The target is a DUF6922 domain-containing protein from Candidatus Wildermuthbacteria.

Target sequence: MENLHTSNVPGWFQKFYWWGDSSRIDAERDKKIIIVQLINHGAWGHWEWLLQTYKKENLKKIIQEIPASEFRAGALKLISLLLGIKQMKYASRSDYIKAKRNSQKAAGSA

Starting minibinder sequence: NEESEEFKKEIKELLKRLRKEGKKKLKKASEEARKRFEDIMDFFEEQPPKAKTKKERKELKEQAEQIAKLAILIAN

Predicted structure:
Amino acid sequence: MENLHTSNVPGWFQKFYWWGDSSRIDAERDKKIIIVQLINHGAWGHWEWLLQTYKKENLKKIIQEIPASEFRAGALKLISLLLGIKQMKYASRSDYIKAKRNSQKAAGSA
Amino acid sequence: NEESEEFKKEIKELLKRLRKEGKKKLKKASEEARKRFEDIMDFFEEQPPKAKTKKERKELKEQAEQIAKLAILIAN
């Protein structure tokens, strides 16, 4: 009644989230963490779960926003082939941070 | 050396079977879906040098089989 009631992420996710308590993980709020962990470390059933949970086009858009460096290179290549991802938005966390800083500067100037 | 070449051959035979299955199951799929499937097969054909342990080699074969199934599922 406790853990399953408060989480919309299956209990099996706990093994991919060794640094925390997966019962506190939310599929929408924490989608980037879930996606990175399952693409990097999951089996095909976990990849199927991602497609069912986020839907193909939405999953594609979310992945494109995650820095490419978060993914194992082979895993990223493979999911990109599966989803038709031709280009990632950011190569690294550094690129992501710079882009978000520049966006904040432009908005603050206005 | 000899193990690496044997594994390379195993993967080629596996991928030959998977390409054949893909041709059958994707007959009515879009040209884009069929091309994507072939690109995935080409990806796996390049992976054998990266799988050096028995565990890694087993995982690569399982991955190729499972990803081929997923690619067919998405296309249909």

All structures and effects on binding described here are computed estimates, and none has been tested by experiment.

The first variant changes Lys35 to Glu in the binder's second helix, and its predicted affinity is essentially unaltered. Neither side chain keeps a steady contact with the target, which probably explains why reversing the charge matters so little. The starting design remains the incumbent, the best design so far.

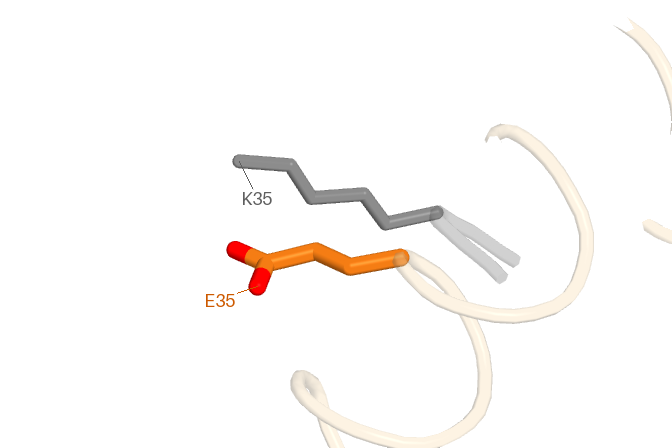
Lys35 to Glu, with no target residue near enough to draw; close-ups show the old side chain in gray, the new one in orange and target residues in blue. The close-ups each come from a single predicted structure, whose polar contacts are dashed; the discussion ignores those that don't recur across predictions.

With Phe43 to Leu and Phe44 to Tyr, both in the second helix, predicted binding weakens. Binder position 43 keeps the target's Lys77 but trades Leu78 for Leu81, while Tyr44 rests against Leu78 as Phe44 did. The binder's Leu70 also loses the target's Leu51. Either the smaller side chain or the added hydroxyl could suit this greasy surface less well, and both edits are dropped.

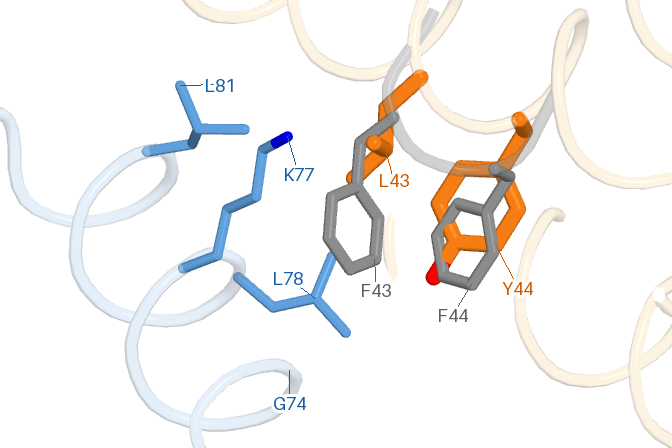
Phe43 to Leu and Phe44 to Tyr, with the target's Gly74, Lys77, Leu78 and Leu81.

With Lys69 to Arg in the third helix, the modelled binder appears to bind the target about as tightly. Lysine only grazes the target's Trp44, and arginine finds no lasting partner, although the binder's Leu70 gains contact with Trp47. Exchanging positive side chains at the rim seems to matter little, and the incumbent stands.

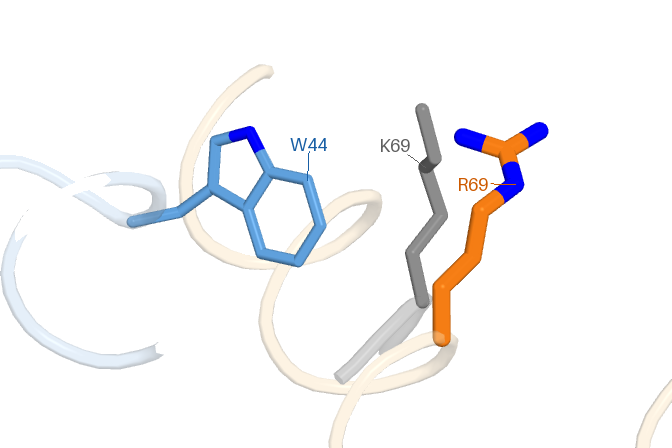
Lys69 to Arg, beside the target's Trp44.

Should the binder carry Ile40 to Glu and Leu70 to Asn, its predicted affinity will fall sharply. In the incumbent, Ile40 lies against the target's Leu81 and Leu82, and Leu70 against Glu48 and Leu51. The variant cannot be placed on the target with confidence. Burying polar groups against leucines is a plausible cost, but the pair does not show which edit is responsible. Neither is kept.

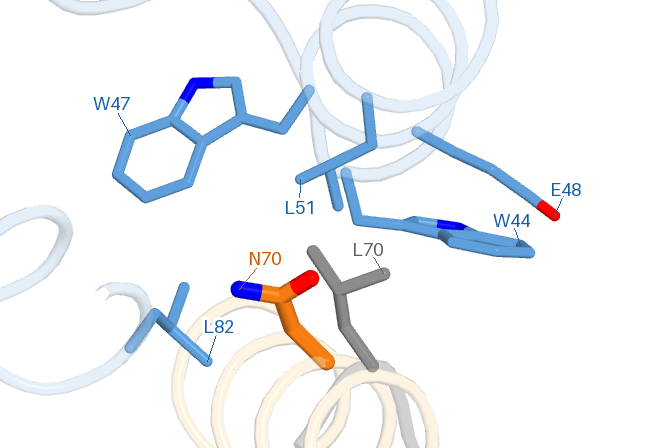
Leu70 to Asn, with the variant laid onto the earlier pose beside the target's Trp44, Trp47, Glu48, Leu51 and Leu82.

For Ile40 to Gln alone, predicted affinity is severely compromised. Again no reliable binding arrangement emerges, and this time a single edit is enough. Glutamine is uncharged, so the likely problem is polarity: its amide gives up water and finds no hydrogen-bond partner in the side chains of the target's Leu81 and Leu82. Ile40 stays.

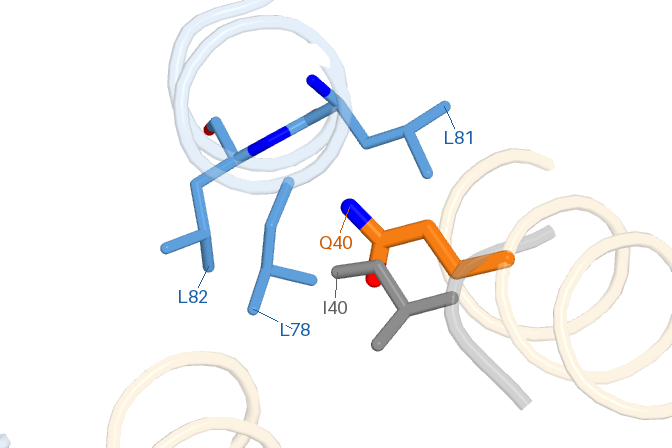
Ile40 to Gln, with the variant laid onto the earlier pose beside the target's Leu78, Leu81 and Leu82.

With Glu32 to Asp in the second helix and Gln63 to Met in the third, predicted binding improves. Position 32 has no persistent partner before or after. Gln63 only brushed the target's Leu78, whereas Met63 settles against its Trp44, a good match for a flexible nonpolar chain.

The rest of the interface shifts too. The binder's Ile67 leaves Trp47, Leu78 and Leu82 for the target's Trp44, its Arg36 forms a hydrogen bond to the backbone of Leu82, and its Lys69 forms a salt bridge with Glu48. Methionine is the more obvious contributor, but neither edit is tried alone. Both enter the new incumbent.

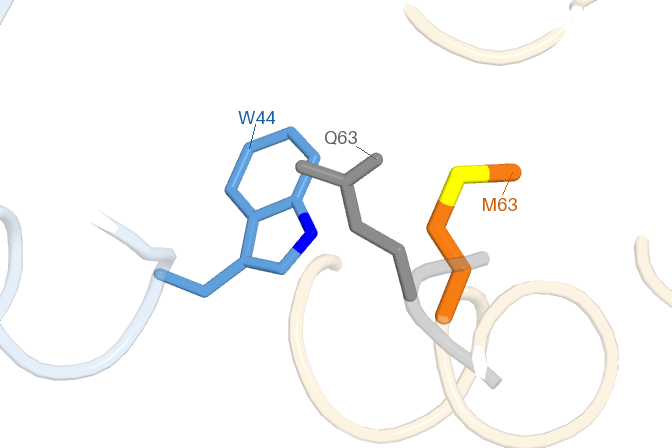
Gln63 to Met beside the target's Trp44, with the old binder laid onto the new pose.

With Met41 to Leu in the second helix, the modelled binder appears to bind less tightly. Neither residue has a stable target contact, so the effect is presumably indirect. The binder's Met63 and Ile67 lose the target's Trp44, and its Arg36 stops resting against Leu82; new contacts from Ile67 to Trp47 and from Arg36 to the Leu81 backbone apparently do not compensate. Met41 may help position the helices, and it is retained.

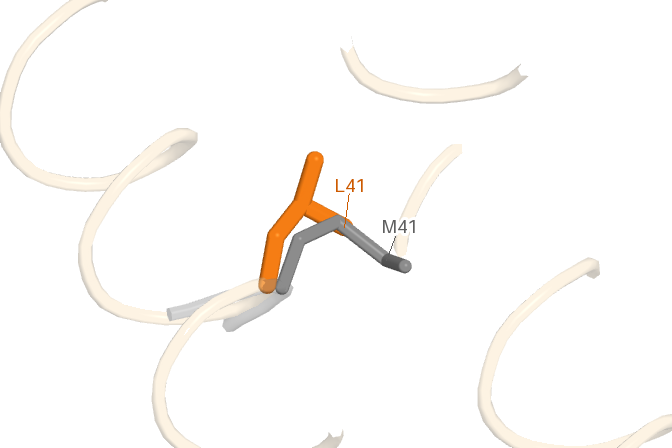
Met41 to Leu, with no target residue near enough to draw.

Should the binder carry Gln66 to Val and Leu70 to Glu, both in the third helix, its predicted affinity will drop steeply. Valine keeps glutamine's contact with the target's Trp44. Glu70 still reaches Trp44 and Leu82 and adds Leu51, but loses Trp47 and Glu48, while the binder's Arg36 and Ile40 both come away from Leu82. A negative charge among nonpolar residues and near the target's Glu48 is a likely liability, though valine, a poor helix former, may contribute. The incumbent stands.

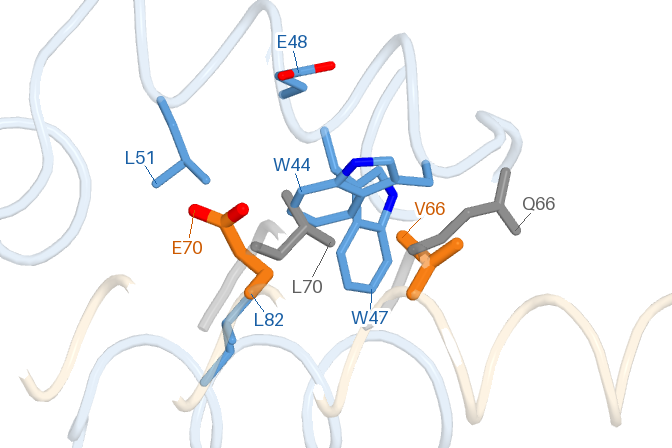
Leu70 to Glu and Gln66 to Val, with the target's Trp44, Trp47, Glu48, Leu51 and Leu82.

For Phe44 to Trp with Met63 to Tyr, predicted affinity is heavily compromised. Both original side chains touch the target's Trp44, whereas their replacements meet only Leu78. The binder's Ile67 also moves from that tryptophan to Trp47, and Arg36 loses its hold on Leu82. The larger rings may not fit together around the target's Trp44, and both are discarded.

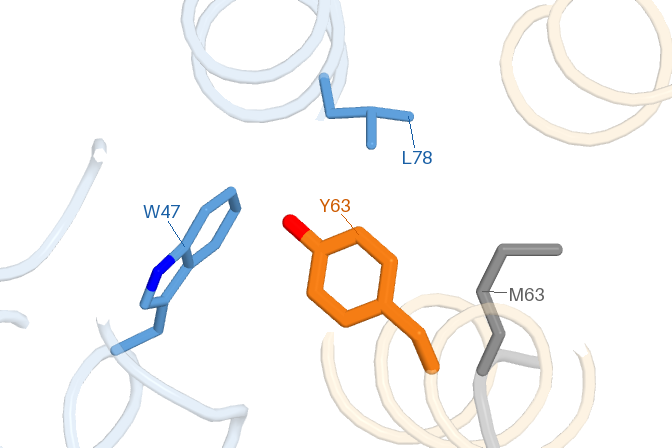
Met63 to Tyr near the target's Trp47 and Leu78, with the old binder laid onto the new pose.

With Phe43 to Ser and, near the end of the third helix, Ile74 to Phe, predicted binding weakens greatly. Serine scarcely reaches the target's Lys77 and gives up Leu78. Phe74 keeps isoleucine's contacts with Leu51, Leu82 and Leu83 and its backbone hydrogen bond to Lys56, and exchanges packing against Lys56 for Ile79. The binder's Phe44 loses Leu78, and its Arg36 loses Leu82. Removing the ring at 43 may leave a gap, or adding one at 74 may crowd the site. Neither edit is carried forward.

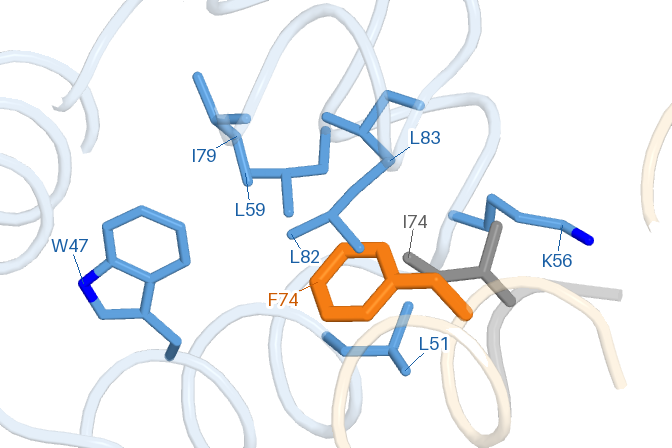
Ile74 to Phe, with the target's Leu51, Lys56, Ile79, Leu82 and Leu83 among the residues drawn.

With Arg36 to Glu and Ile40 to Phe, the modelled binder appears to bind far less tightly. Its position on the target becomes uncertain. Glutamate cannot donate the hydrogen bond that Arg36 gives to the backbone of the target's Leu82, and phenylalanine may be too bulky for isoleucine's place among Leu78, Leu81 and Leu82. Either could explain the loss, and the incumbent stands.

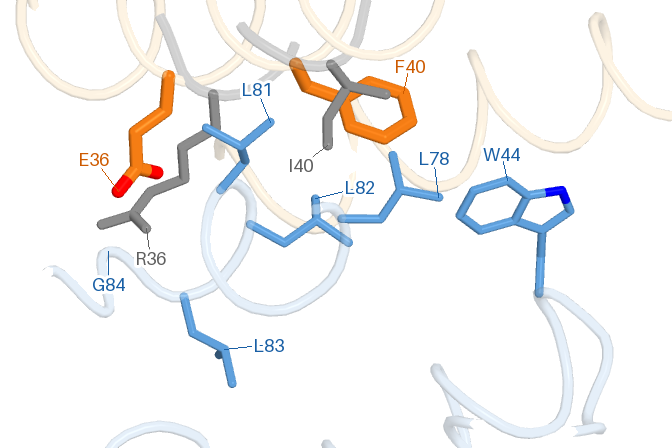
Ile40 to Phe and Arg36 to Glu, with the variant laid onto the earlier pose near the target's Leu78, Leu81, Leu82 and Gly84.

Should the binder carry Arg36 to Ala and Leu70 to Glu, its predicted affinity will fall a long way. No dependable complex is found. Alanine has no side-chain donor for the target's Leu82 backbone, and glutamate again replaces a leucine that lay against the target's Glu48. Both variants with Glu70 fare badly, which casts suspicion on it without isolating it. The pair is dropped.

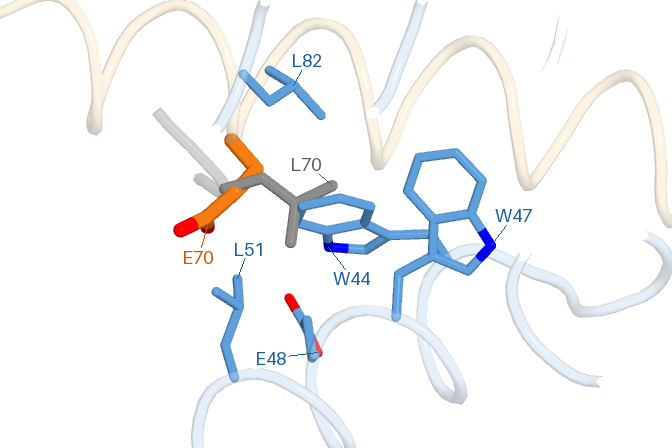
Leu70 to Glu, with the target's Trp44, Trp47, Glu48, Leu51 and Leu82.

For Arg36 to Gly alone, predicted affinity is compromised. Glycine keeps neither the hydrogen bond nor the packing with the target's Leu82, and the salt bridge from the binder's Lys69 to Glu48 also disappears, although Met63 and Ile67 gain contact with Leu78. The lost arginine contacts probably matter, and glycine may also loosen the helix. Arg36 stays.

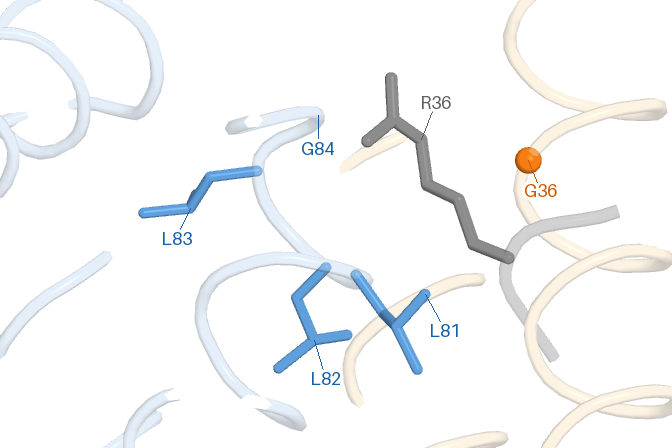
Arg36 to Gly, with the target's Leu81, Leu82, Leu83 and Gly84.

With Leu70 to Arg, predicted binding improves. Arginine keeps the target's Trp44 and Leu82, trades Trp47 for Leu51, and forms a salt bridge with Glu48 as the binder's Lys69 gives up its own. Its long carbon stem can apparently cover the nonpolar surface while its positive tip meets the acid. Elsewhere, the binder's Asp32 pairs with Lys86, and Arg36 reaches Gly84 and the Leu81 backbone, though Arg36 and Ile40 no longer lie against Leu82. This variant becomes the incumbent.

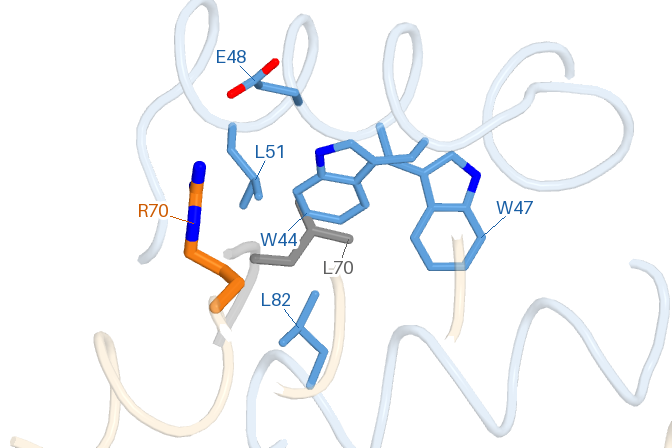
Leu70 to Arg, with the target's Trp44, Trp47, Glu48, Leu51 and Leu82.

With Phe43 to Ile, the modelled binder appears to bind much less tightly. The ring had covered the target's Gly74, Lys77 and Leu78, and without it the binder has no convincing placement. Nonpolar character alone seems insufficient: a flat ring can lie over the space a glycine leaves, which a short, branched chain may not reach. This fits the earlier losses with leucine and serine, and Phe43 is retained.

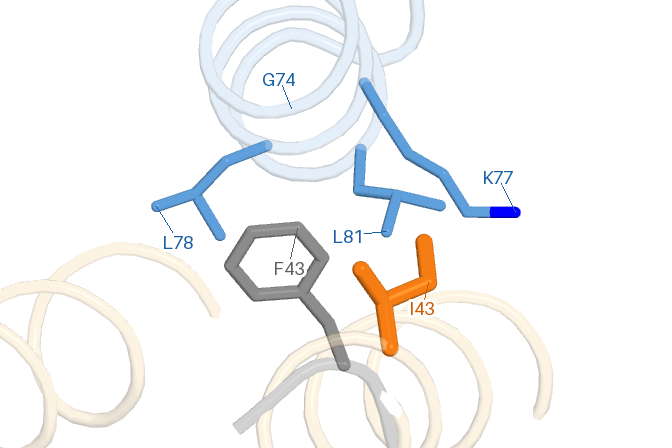
Phe43 to Ile, with the variant laid onto the earlier pose beside the target's Gly74, Lys77, Leu78 and Leu81.

Should the binder carry Ile11 to Met in the first helix and Gln66 to Gly, its predicted affinity will rise. Position 11 has no regular target contact in either form. Glycine only skims the target's Trp44, against which glutamine had rested, and the binder's Glu59 newly meets the target's Ala43. Less bulk might let the third helix settle closer, but the contacts do not clearly explain the gain or assign it to either edit. Both join the incumbent.

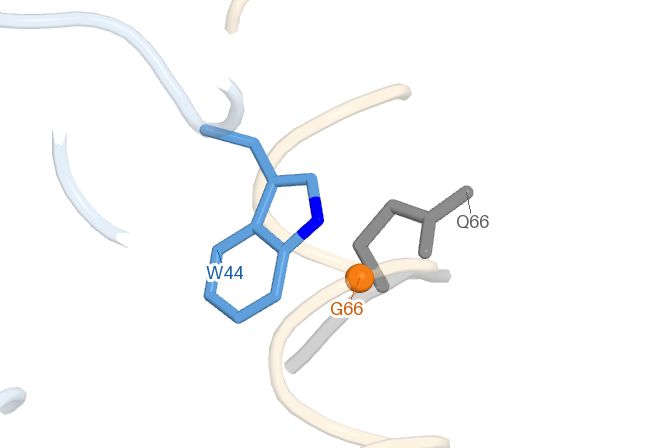
Gln66 to Gly, beside the target's Trp44.

For Arg36 to Val with Ile67 to Lys, predicted affinity is badly compromised. The model cannot settle on a bound position. Valine cannot reproduce arginine's hydrogen bonds to the target's Leu81 and Leu82 backbone, and lysine brings a charge to where Ile67 nestled among Trp44, Trp47 and Leu78. Both changes are plausibly costly, and neither is kept.

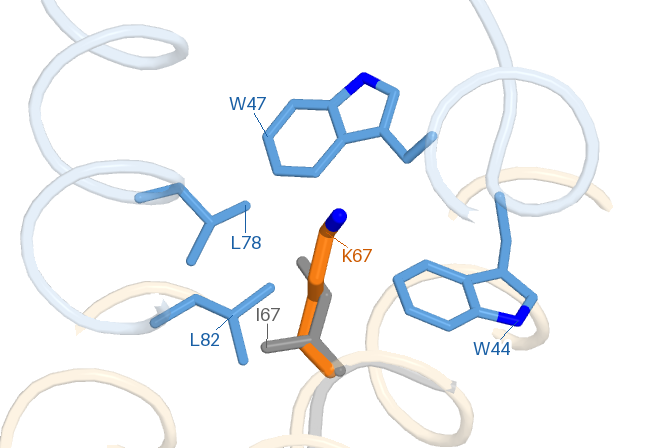
Ile67 to Lys, with the variant laid onto the earlier pose beside the target's Trp44, Trp47, Leu78 and Leu82.

With Asp32 to Leu and Arg70 to Gln, predicted binding holds roughly steady. The salt bridges to the target's Lys86 and Glu48 both vanish, yet Gln70 keeps arginine's contacts with Trp44, Leu51 and Leu82. The binder's Met63 gains Leu78 and its Ile67 gains Leu82, while Arg36 loses Gly84 and the Leu82 hydrogen bond. The salt bridges thus seem dispensable, perhaps because new packing compensates, and arginine's benefit may owe much to its reach. The incumbent stands.

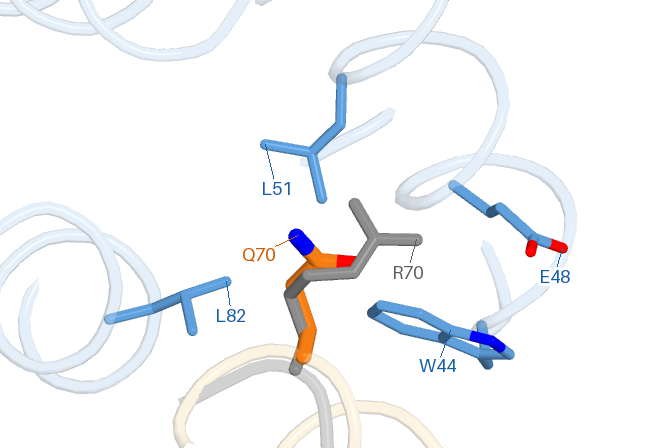
Arg70 to Gln, with the target's Trp44, Glu48, Leu51 and Leu82.

The best design overall carries Ile11 to Met, Glu32 to Asp, Gln63 to Met, Gln66 to Gly and Leu70 to Arg. It is predicted to bind far better than the starting design, with a confidently modelled interface.

Final sequence: NEESEEFKKEMKELLKRLRKEGKKKLKKASEDARKRFEDIMDFFEEQPPKAKTKKERKELKEMAEGIAKRAILIAN

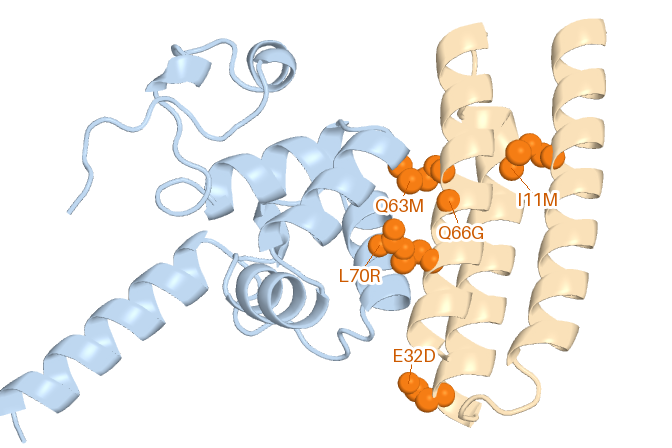
The final complex, with the target in pale blue, the binder in pale orange and the side chains that differ from the start as orange spheres.

The predictions favor a binder that covers the target's Trp44, Trp47, Leu51, Leu78, Leu81 and Leu82 with well-fitted, mostly nonpolar side chains. On the binder's second helix, that means isoleucine at 40, an aromatic ring at 43 and arginine at 36 to hydrogen-bond to the target's backbone, supported by Phe44 and, indirectly, Met41. On the third helix, they favor Met63 and Ile67 against the tryptophans, Ile74 against Leu82, and a long side chain at 70, where arginine does well and glutamine is tolerated alongside Leu32. Position 66 can be small, and the edits tried at 35 and 69 make little difference.

The clearest things to avoid are a polar residue at binder position 40, loss of the ring at 43 and loss of Arg36. Glutamate at 70, lysine at 67 and bulkier rings at 40, 44, 63 or 74 are also suspect, though each appears only in combination with another edit.